Biochemist: The target is the bacterial large ribosomal subunit protein uL29.

Target sequence: MKAAEIRNYSDEELKKLLLEKKKQLMDMRFQHAMGQLRNTAQIKEVRRDIARIRTILRERELGIRR

Starting nanobody, numbered sequentially along the chain: QVQLQESGGGLVQPGGSLRLSCAASGLTYDILFKSWYRQAPGKERELVATTMREGDVSQYADSVKGRFTISRDNAKNTVSLQMNSLKPEDTAVYYCNLVLEVPGGEEDYWGQGTQVTVSS

The predicted pose of the binder on its target:
């Protein structure tokens, strides 16, 4: 997801999306540890999405955005 | 330099409980995952439990679900594994693992391991 897309979501929507992405990453980590993960490039994309969501939520908390 | 020290292992009867702890020092980068692995003699090391740095998402191997609980204390840089209803098949060396997000990727750090023996 691009940062511009993420900024259109409310705080509650982003918190829900963040939790979903974290669960997805954890499932992929277990699959990778068992040698069952077919698309390892997806791990990087999910981690990138998590980082972007965390950044935008932190900006809103620190008063940089309402 | 990153150092991990496990404690809390030992000998316990079936049905008993143990709490493992792992203290981390020398951390210079953000922790991505905190995990416990185990390795029984003659077997491959397996992922037992893992949690993210915020502690809000945790996952367990099917063999330990409902019996083991991973927890953390970010202020002390510790991670713990509460092991209840222990079975002989839980006998293994348990390893603490941290994955840190470093420039250029990820690095794994491991403790030396602590022995857990469940014997009747």
């Amino acid at each position: 997801m691009k940062a511009a897309e993420i900024r259109n979501y409310s705080d509650e929507e982003l918190k829900k999306l963040l939790l979903e992405k974290k669960k997805q990453l954890m499932d992929m980590r277990f699959q990778h540890a068992m040698g069952q993960l077919r698309n390892t490039a997806q791990i990087k994309e999910v981690r990138r999405d998590i980082a972007r969501i965390r950044t935008i939520l932190r900006e809103r908390e620190l008063g940089i955005r309402r | 330099q990153v150092q991990l020290q496990e404690s809390g292992g030992g000998l316990v009867q079936p049905g008993g409980s143990l709490r493992l702890s792992c203290a981390a020092s020398g951390l210079t980068y953000d922790i991505l995952f905190k995990s416990w692995y185990r390795q029984a003699p003659g077997k491959e090391r397996e992922l037992v439990a893992t949690t993210m740095r915020e502690g809000d998402v945790s996952q367990y191997a099917d063999s330990v679900k409902g019996r083991f609980t991973i927890s953390r204390d970010n202020a002390k840089n510790t991670v713990s594994l509460q092991m209840n209803s222990l079975k002989p098949e839980d006998t293994a060396v348990y390893y603490c693992n941290l994955v840190l997000e470093v420039p250029g990727g990820e690095e794994d750090y491991w403790g030396q391991g602590t022995q857990v023996t469940v014997s009747s």

Structural biologist: Every structure and every effect on binding here is computed, not measured.

Biochemist: The first trial takes the binder's Val102, in CDR3, to Ile. The valine has no steady target contact. Is binding predicted to drop?

Structural biologist: No, it's predicted to stay level. Isoleucine finds no steady partner either, so the starting nanobody remains the working design.

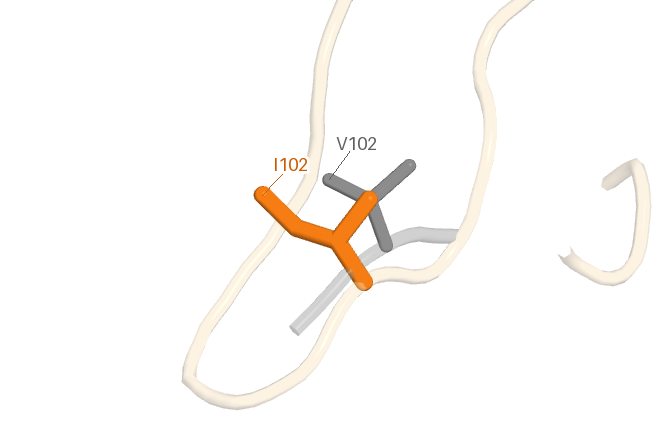
Val102 to Ile, with no target residue near enough to draw; close-ups show the old side chain gray, the new one orange and target residues blue. Here and below, any dashes link polar atoms that lie close in one sampled model; the description keeps to bonds found in a majority of the models.

Biochemist: Phe33, in CDR1, lies against the target's Leu25, Met26 and Arg29. Sort Phe33 to Trp: stronger binder, weaker binder or no change?

Structural biologist: Weaker, by prediction. The complex no longer settles into a reliable arrangement, so I can't describe new contacts. Tryptophan may be too bulky here.

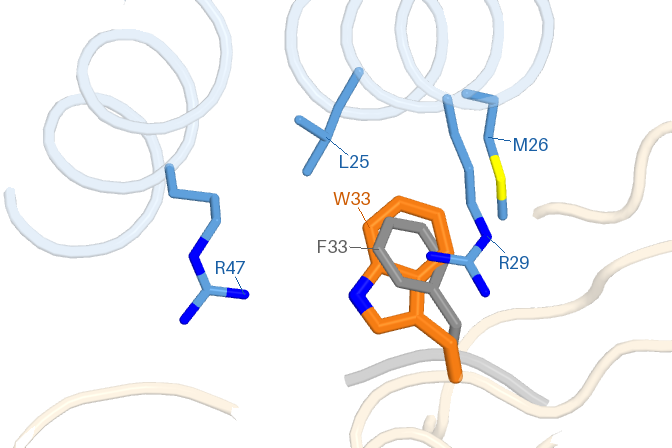
Phe33 to Trp, with the target's Leu25, Met26, Arg29 and Arg47.

Biochemist: Does Phe33 to Met, against those same target residues, leave binding intact?

Structural biologist: Yes, essentially untouched in the prediction. Methionine keeps the ring's partners, probably because it is long, flexible and nonpolar. The binder gains contacts with the target's Leu25 and Arg47 but loses a hydrogen bond to Arg29. Phenylalanine stays.

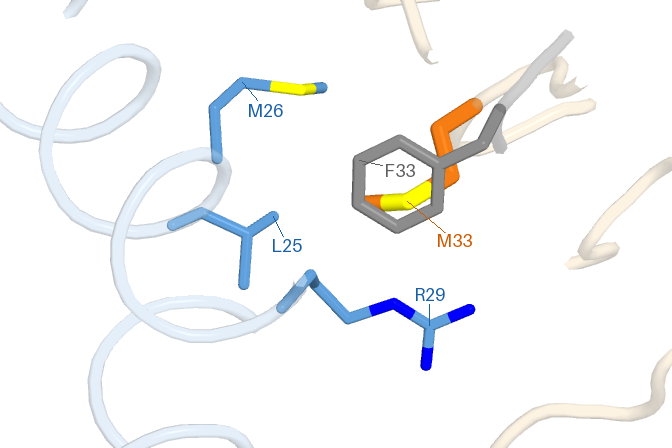
Phe33 to Met, with the target's Leu25, Met26 and Arg29.

Biochemist: Ser35, in CDR1, hydrogen-bonds to the target's Arg29. Assume Ser35 to Tyr. Should binding fall?

Structural biologist: No, it's predicted to hold steady. Tyrosine also bonds to Arg29, though the nanobody shifts. Its Glu101 gains a salt bridge to the target's Lys22, while its Glu54 loses one to the target's Arg54. The exchanges may cancel, and serine stays.

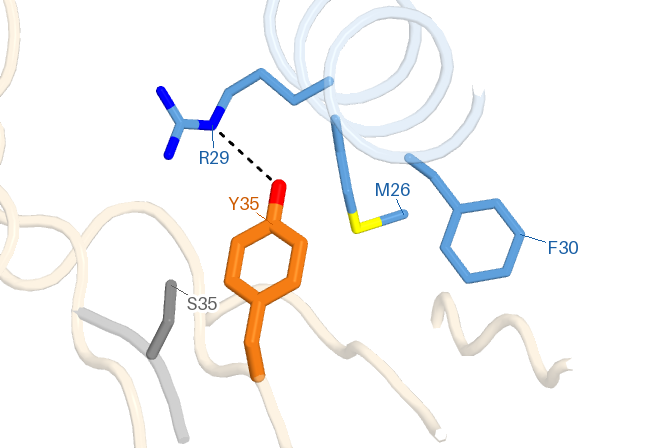
Ser35 to Tyr, with the target's Met26, Arg29 and Phe30.

Biochemist: Val57, in CDR2, touches the target's Lys22, Lys23 and Met26. Is Val57 to Phe stronger, weaker or unchanged?

Structural biologist: Predicted to be far stronger, and it becomes the working design. The binder repositions, laying the ring against the target's Leu19 and Lys23. Binder Leu32 and Glu101 reach Lys22, and binder Arg53 no longer sits near the target's like-charged Arg54, though Glu54's bridge to that arginine and Ser35's hydrogen bond go. Tyr35 brings similar changes without a gain, so I suspect the ring's broad nonpolar face matters in itself.

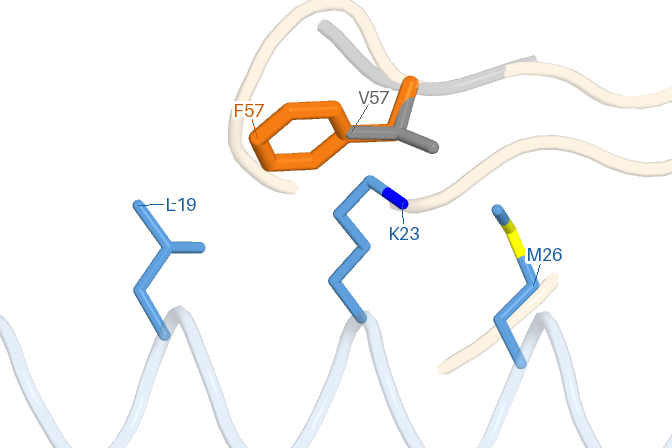
Val57 to Phe, with the old binder overlaid on the new pose and the target's Leu19, Lys23 and Met26.

Biochemist: Gly55, also in CDR2, has no steady target contact. Does Gly55 to Leu preserve binding?

Structural biologist: No, it's predicted to impair it. Leucine meets the target's Leu19 and Lys23, while Phe57 trades Leu19 for the target's Met26. Displacing the ring or losing glycine's flexibility might cost something, but the contacts don't settle it. Glycine stays.

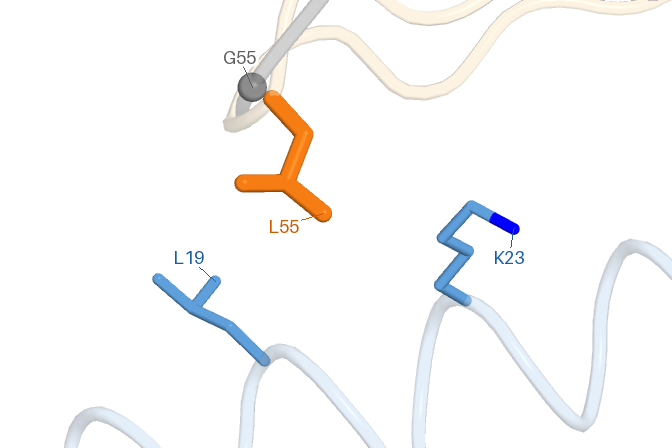
Gly55 to Leu, with the target's Leu19 and Lys23.

Biochemist: Thr50, in CDR2, rests on the target's Met26 and Phe30. With Thr50 to Tyr, is binding expected to drop?

Structural biologist: Yes, it's predicted to drop. Tyrosine keeps Met26 but loses Phe30. Despite some new contacts elsewhere, the binder's Phe33 leaves the target's Arg29, and its Gln59 loses a hydrogen bond to the target's Asp27. The large ring probably disturbs a fit that suits compact threonine.

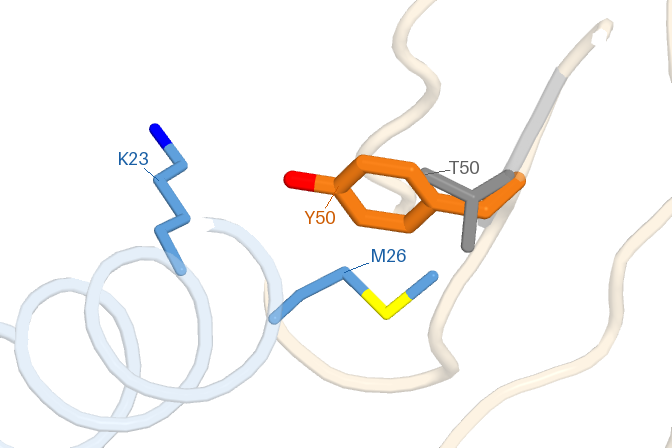
Thr50 to Tyr, with the old binder overlaid on the new pose and the target's Lys23 and Met26.

Biochemist: That Gln59, in CDR2, touches the target's Phe30 besides bonding to Asp27. Where does Gln59 to Ser fall: stronger, weaker or no change?

Structural biologist: A weaker binder, as modelled. Serine still touches Phe30, but the hydrogen bond disappears. It is probably too short to reach the carboxylate.

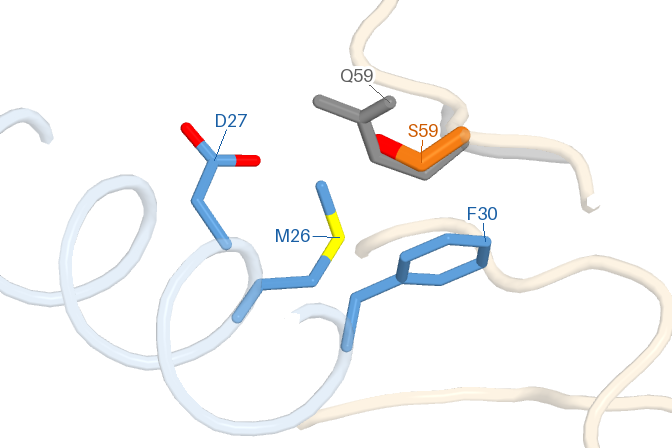
Gln59 to Ser, with the target's Met26, Asp27 and Phe30.

Biochemist: Phe33 still covers the target's Leu25, Met26 and Arg29. Does binding survive Phe33 to Leu intact?

Structural biologist: No, predicted binding suffers. Leucine holds only Met26, although the binder's Leu32 picks up Leu25. Being nonpolar seems insufficient: the position apparently needs the reach of phenylalanine or methionine without tryptophan's bulk.

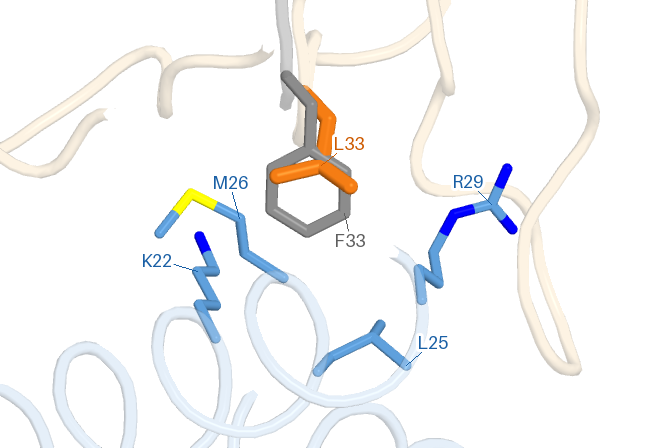
Phe33 to Leu, with the target's Lys22, Leu25, Met26 and Arg29.

Biochemist: Ser58, in CDR2, only grazes the target's Met26. Suppose we introduce Ser58 to Gln. Does predicted binding decline?

Structural biologist: Yes, it's predicted to decline. Glutamine brushes Met26 just as lightly, and the binder's Val99 gains contact with the target's Arg29. Nothing there explains the loss.

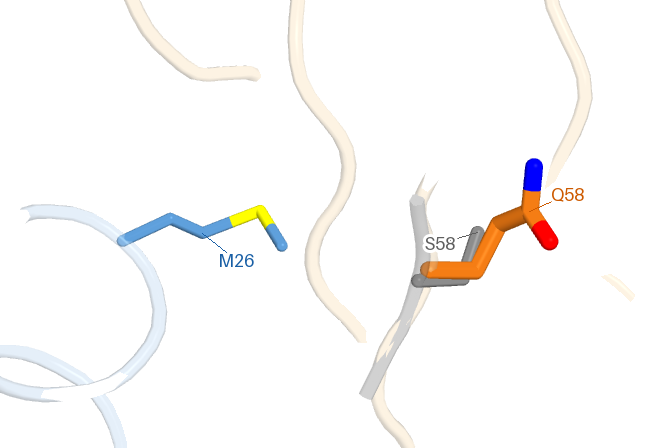
Ser58 to Gln, with the target's Met26.

Biochemist: Glu106, in CDR3, forms salt bridges with the target's Arg29 and Arg47 and lies along the latter. Is Glu106 to Ala stronger, weaker or the same?

Structural biologist: Far weaker, in the prediction. Alanine still touches Arg47 and hydrogen-bonds to it through the backbone, but the salt bridges vanish. A new hydrogen bond from the binder's Tyr37 to Arg29 doesn't compensate. These arginines likely need a negatively charged partner.

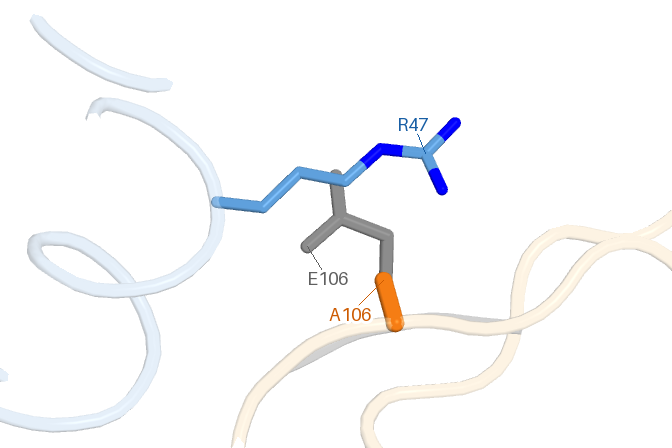
Glu106 to Ala, with the old binder overlaid on the new pose and the target's Arg47.

Biochemist: Met52, in CDR2, nestles against the target's Lys22, Lys23 and Met26. Does Met52 to Phe leave binding intact?

Structural biologist: No, it's predicted to impair binding severely, and no trustworthy placement emerges. A rigid ring may be unable to follow the surface as methionine's flexible chain does.

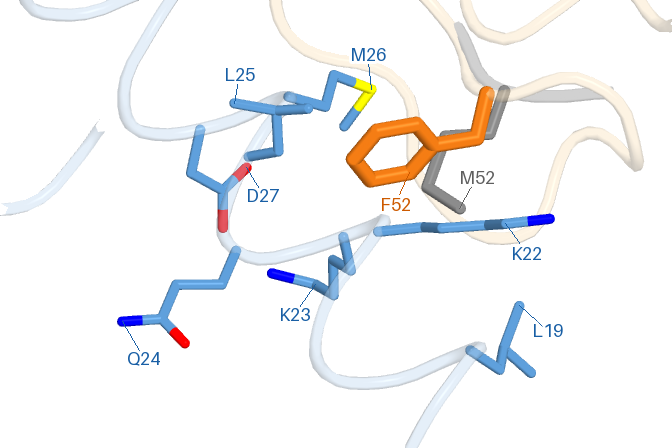
Met52 to Phe, with target residues including Lys22, Lys23 and Met26.

Biochemist: Lys34, in CDR1, makes no steady contact with the target. Assume Lys34 to Met. Is binding predicted to drop?

Structural biologist: No, it's predicted to rise, and the mutation joins Phe57 in the working design. Methionine has no steady target contact either, so any effect is presumably indirect. It might support the loop, or removing a positive charge might help near this basic target.

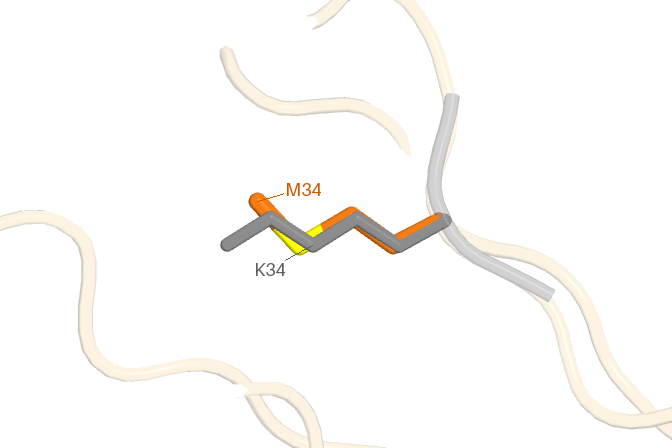
Lys34 to Met, with no target residue near enough to draw.

Biochemist: The binder's Phe57 sits against the target's Leu19 and Lys23. Sort the reversion, Phe57 to Val: stronger, weaker or no change?

Structural biologist: A much weaker binder, by prediction. The pose shifts, and valine returns to the target's Lys22, Lys23 and Met26. Some of the starting polar contacts reappear, but the binder's Leu32 and Glu101 let go of Lys22. That supports the ring's value with Met34 in the binder too.

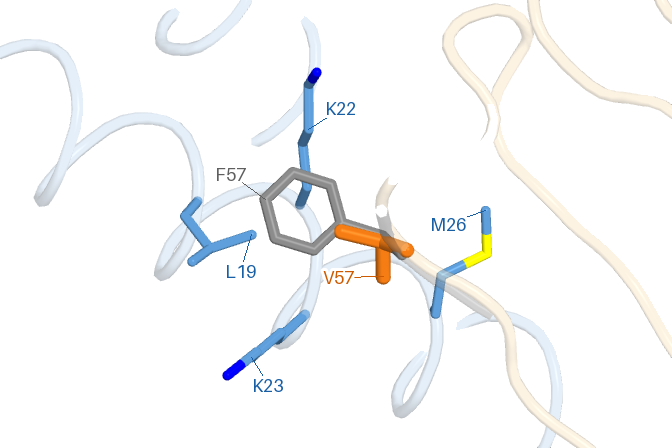
Phe57 to Val, with the old binder overlaid on the new pose and the target's Leu19, Lys22, Lys23 and Met26.

Biochemist: Met52 still contacts the target's Lys22, Lys23 and Met26. Is binding preserved with Met52 to Gln?

Structural biologist: No, the predicted loss is large, and the binder's position becomes uncertain. Glutamine is similar in length but polar. Taken with phenylalanine, this suggests the site wants both flexibility and nonpolar character, to suit Met26 and the lysines' hydrocarbon stems.

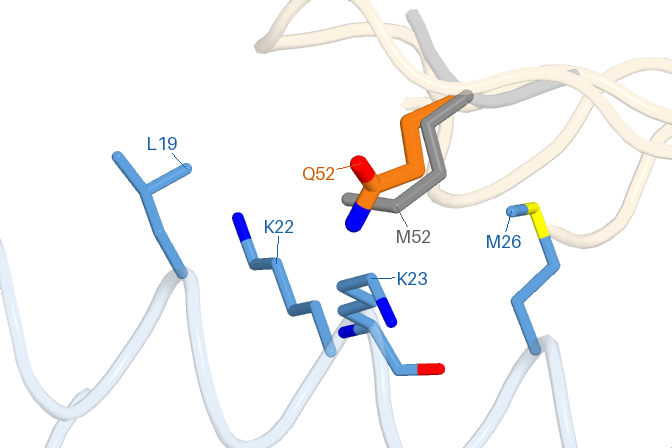
Met52 to Gln, with the target's Leu19, Lys22, Lys23 and Met26.

Biochemist: Val102 has no steady target contact in the current working design. Would Val102 to Ile lower binding here?

Structural biologist: No, it's predicted to stay about level. Isoleucine skims the target's Arg54, apparently too lightly to matter. Valine stays.

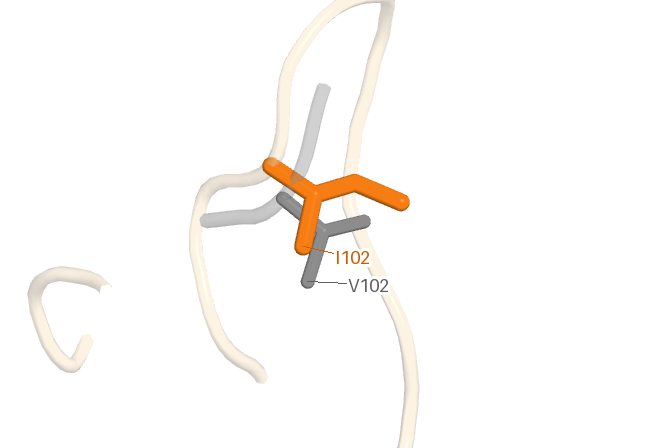
Val102 to Ile, with no target residue close enough to show.

Biochemist: The binder's Asp30, in CDR1, also lacks a steady partner on the target. Is Asp30 to Pro stronger, weaker or unchanged?

Structural biologist: No change is predicted. Proline forms no lasting contact, and the loop seems to tolerate its constrained backbone. Aspartate stays.

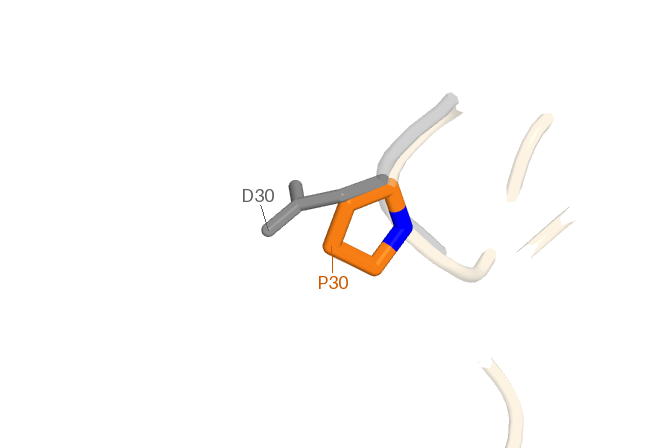
Asp30 to Pro, with no target residue near enough to draw.

Biochemist: Gly55 remains without a steady target contact. Does Gly55 to Leu leave binding intact in this working design?

Structural biologist: Yes, and it's predicted to improve it, so leucine is carried forward. It covers the target's Leu19 and Lys23, Phe57 moves from Leu19 to Met26, and the binder's Phe33 gains the target's Lys22. Added nonpolar contact could help, but much the same changes accompany the earlier loss. The backgrounds differ only by Lys34 to Met, and the contacts don't explain the reversal.

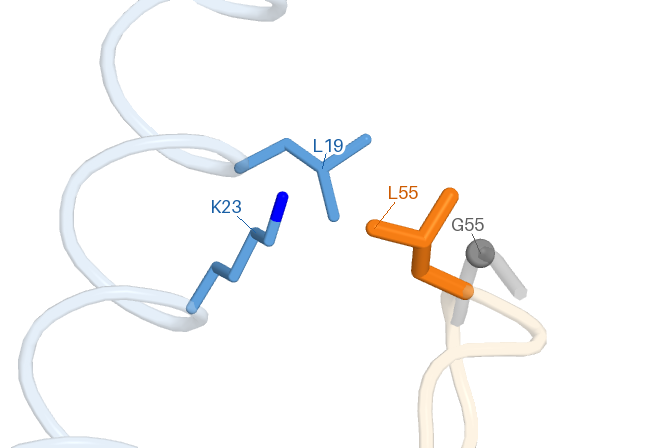
Gly55 to Leu, beside the target's Leu19 and Lys23.

Biochemist: Glu101, in CDR3, forms salt bridges with the target's Lys22 and Arg54. Assume Glu101 to Tyr. Is binding expected to fall?

Structural biologist: Yes, it's predicted to fall sharply. Tyrosine hydrogen-bonds to Lys22 and leans on the target's Ile50 and Arg54, but cannot make the salt bridges. The binder's Glu106 also loses its bridge to the target's Arg29, while its Asp30 gains one to Arg54. A neutral ring seems a poor substitute for the charge.

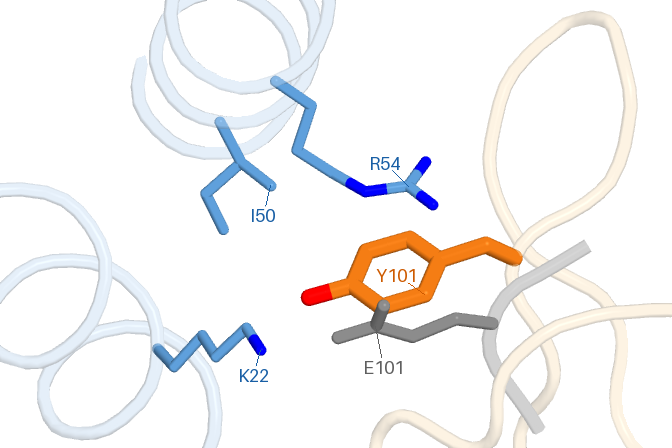
Glu101 to Tyr, with the target's Lys22, Ile50 and Arg54.

Biochemist: Which design comes out best overall?

Structural biologist: The one carrying Val57 to Phe, Lys34 to Met and Gly55 to Leu. It's predicted to bind far better than the start, with a confidently modelled interface.

Final sequence: QVQLQESGGGLVQPGGSLRLSCAASGLTYDILFMSWYRQAPGKERELVATTMRELDFSQYADSVKGRFTISRDNAKNTVSLQMNSLKPEDTAVYYCNLVLEVPGGEEDYWGQGTQVTVSS

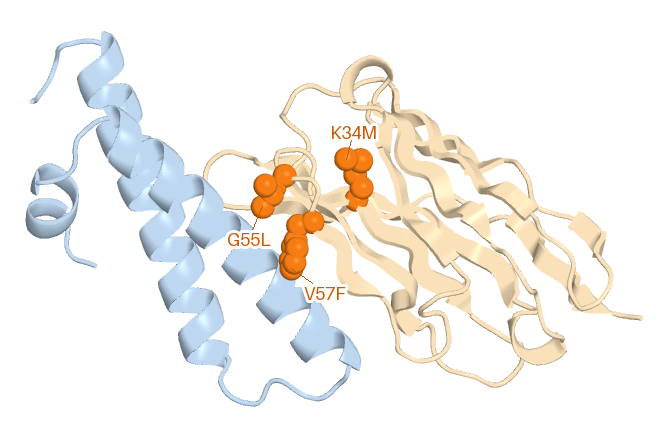
The whole final complex, with the target pale blue, the binder pale orange and the side chains that differ from the start as orange spheres.

Biochemist: So what does this target want from a binder?

Structural biologist: The predictions favor well-fitted nonpolar side chains along the target's helical surface from Leu19 to Phe30. On the binder, that means an aromatic ring at 57, flexible methionine at 52, compact threonine at 50, and phenylalanine at 33, where methionine does about as well on the starting design. Methionine at 34 helps without steady contact, and leucine at 55 helps only in the design that has it.

They also favor acidic partners for the target's positive charges: Glu101 for Lys22 and Arg54, and Glu106 for Arg29 and Arg47. The binder's Gln59 supplies the reach to hydrogen-bond with the target's Asp27.

They argue against neutralizing either glutamate, shortening 59, or putting tryptophan or leucine at 33, tyrosine at 50, phenylalanine or glutamine at 52, or glutamine at 58. Extra contacts alone don't ensure better predicted binding; shape and charge appear to need to match as well.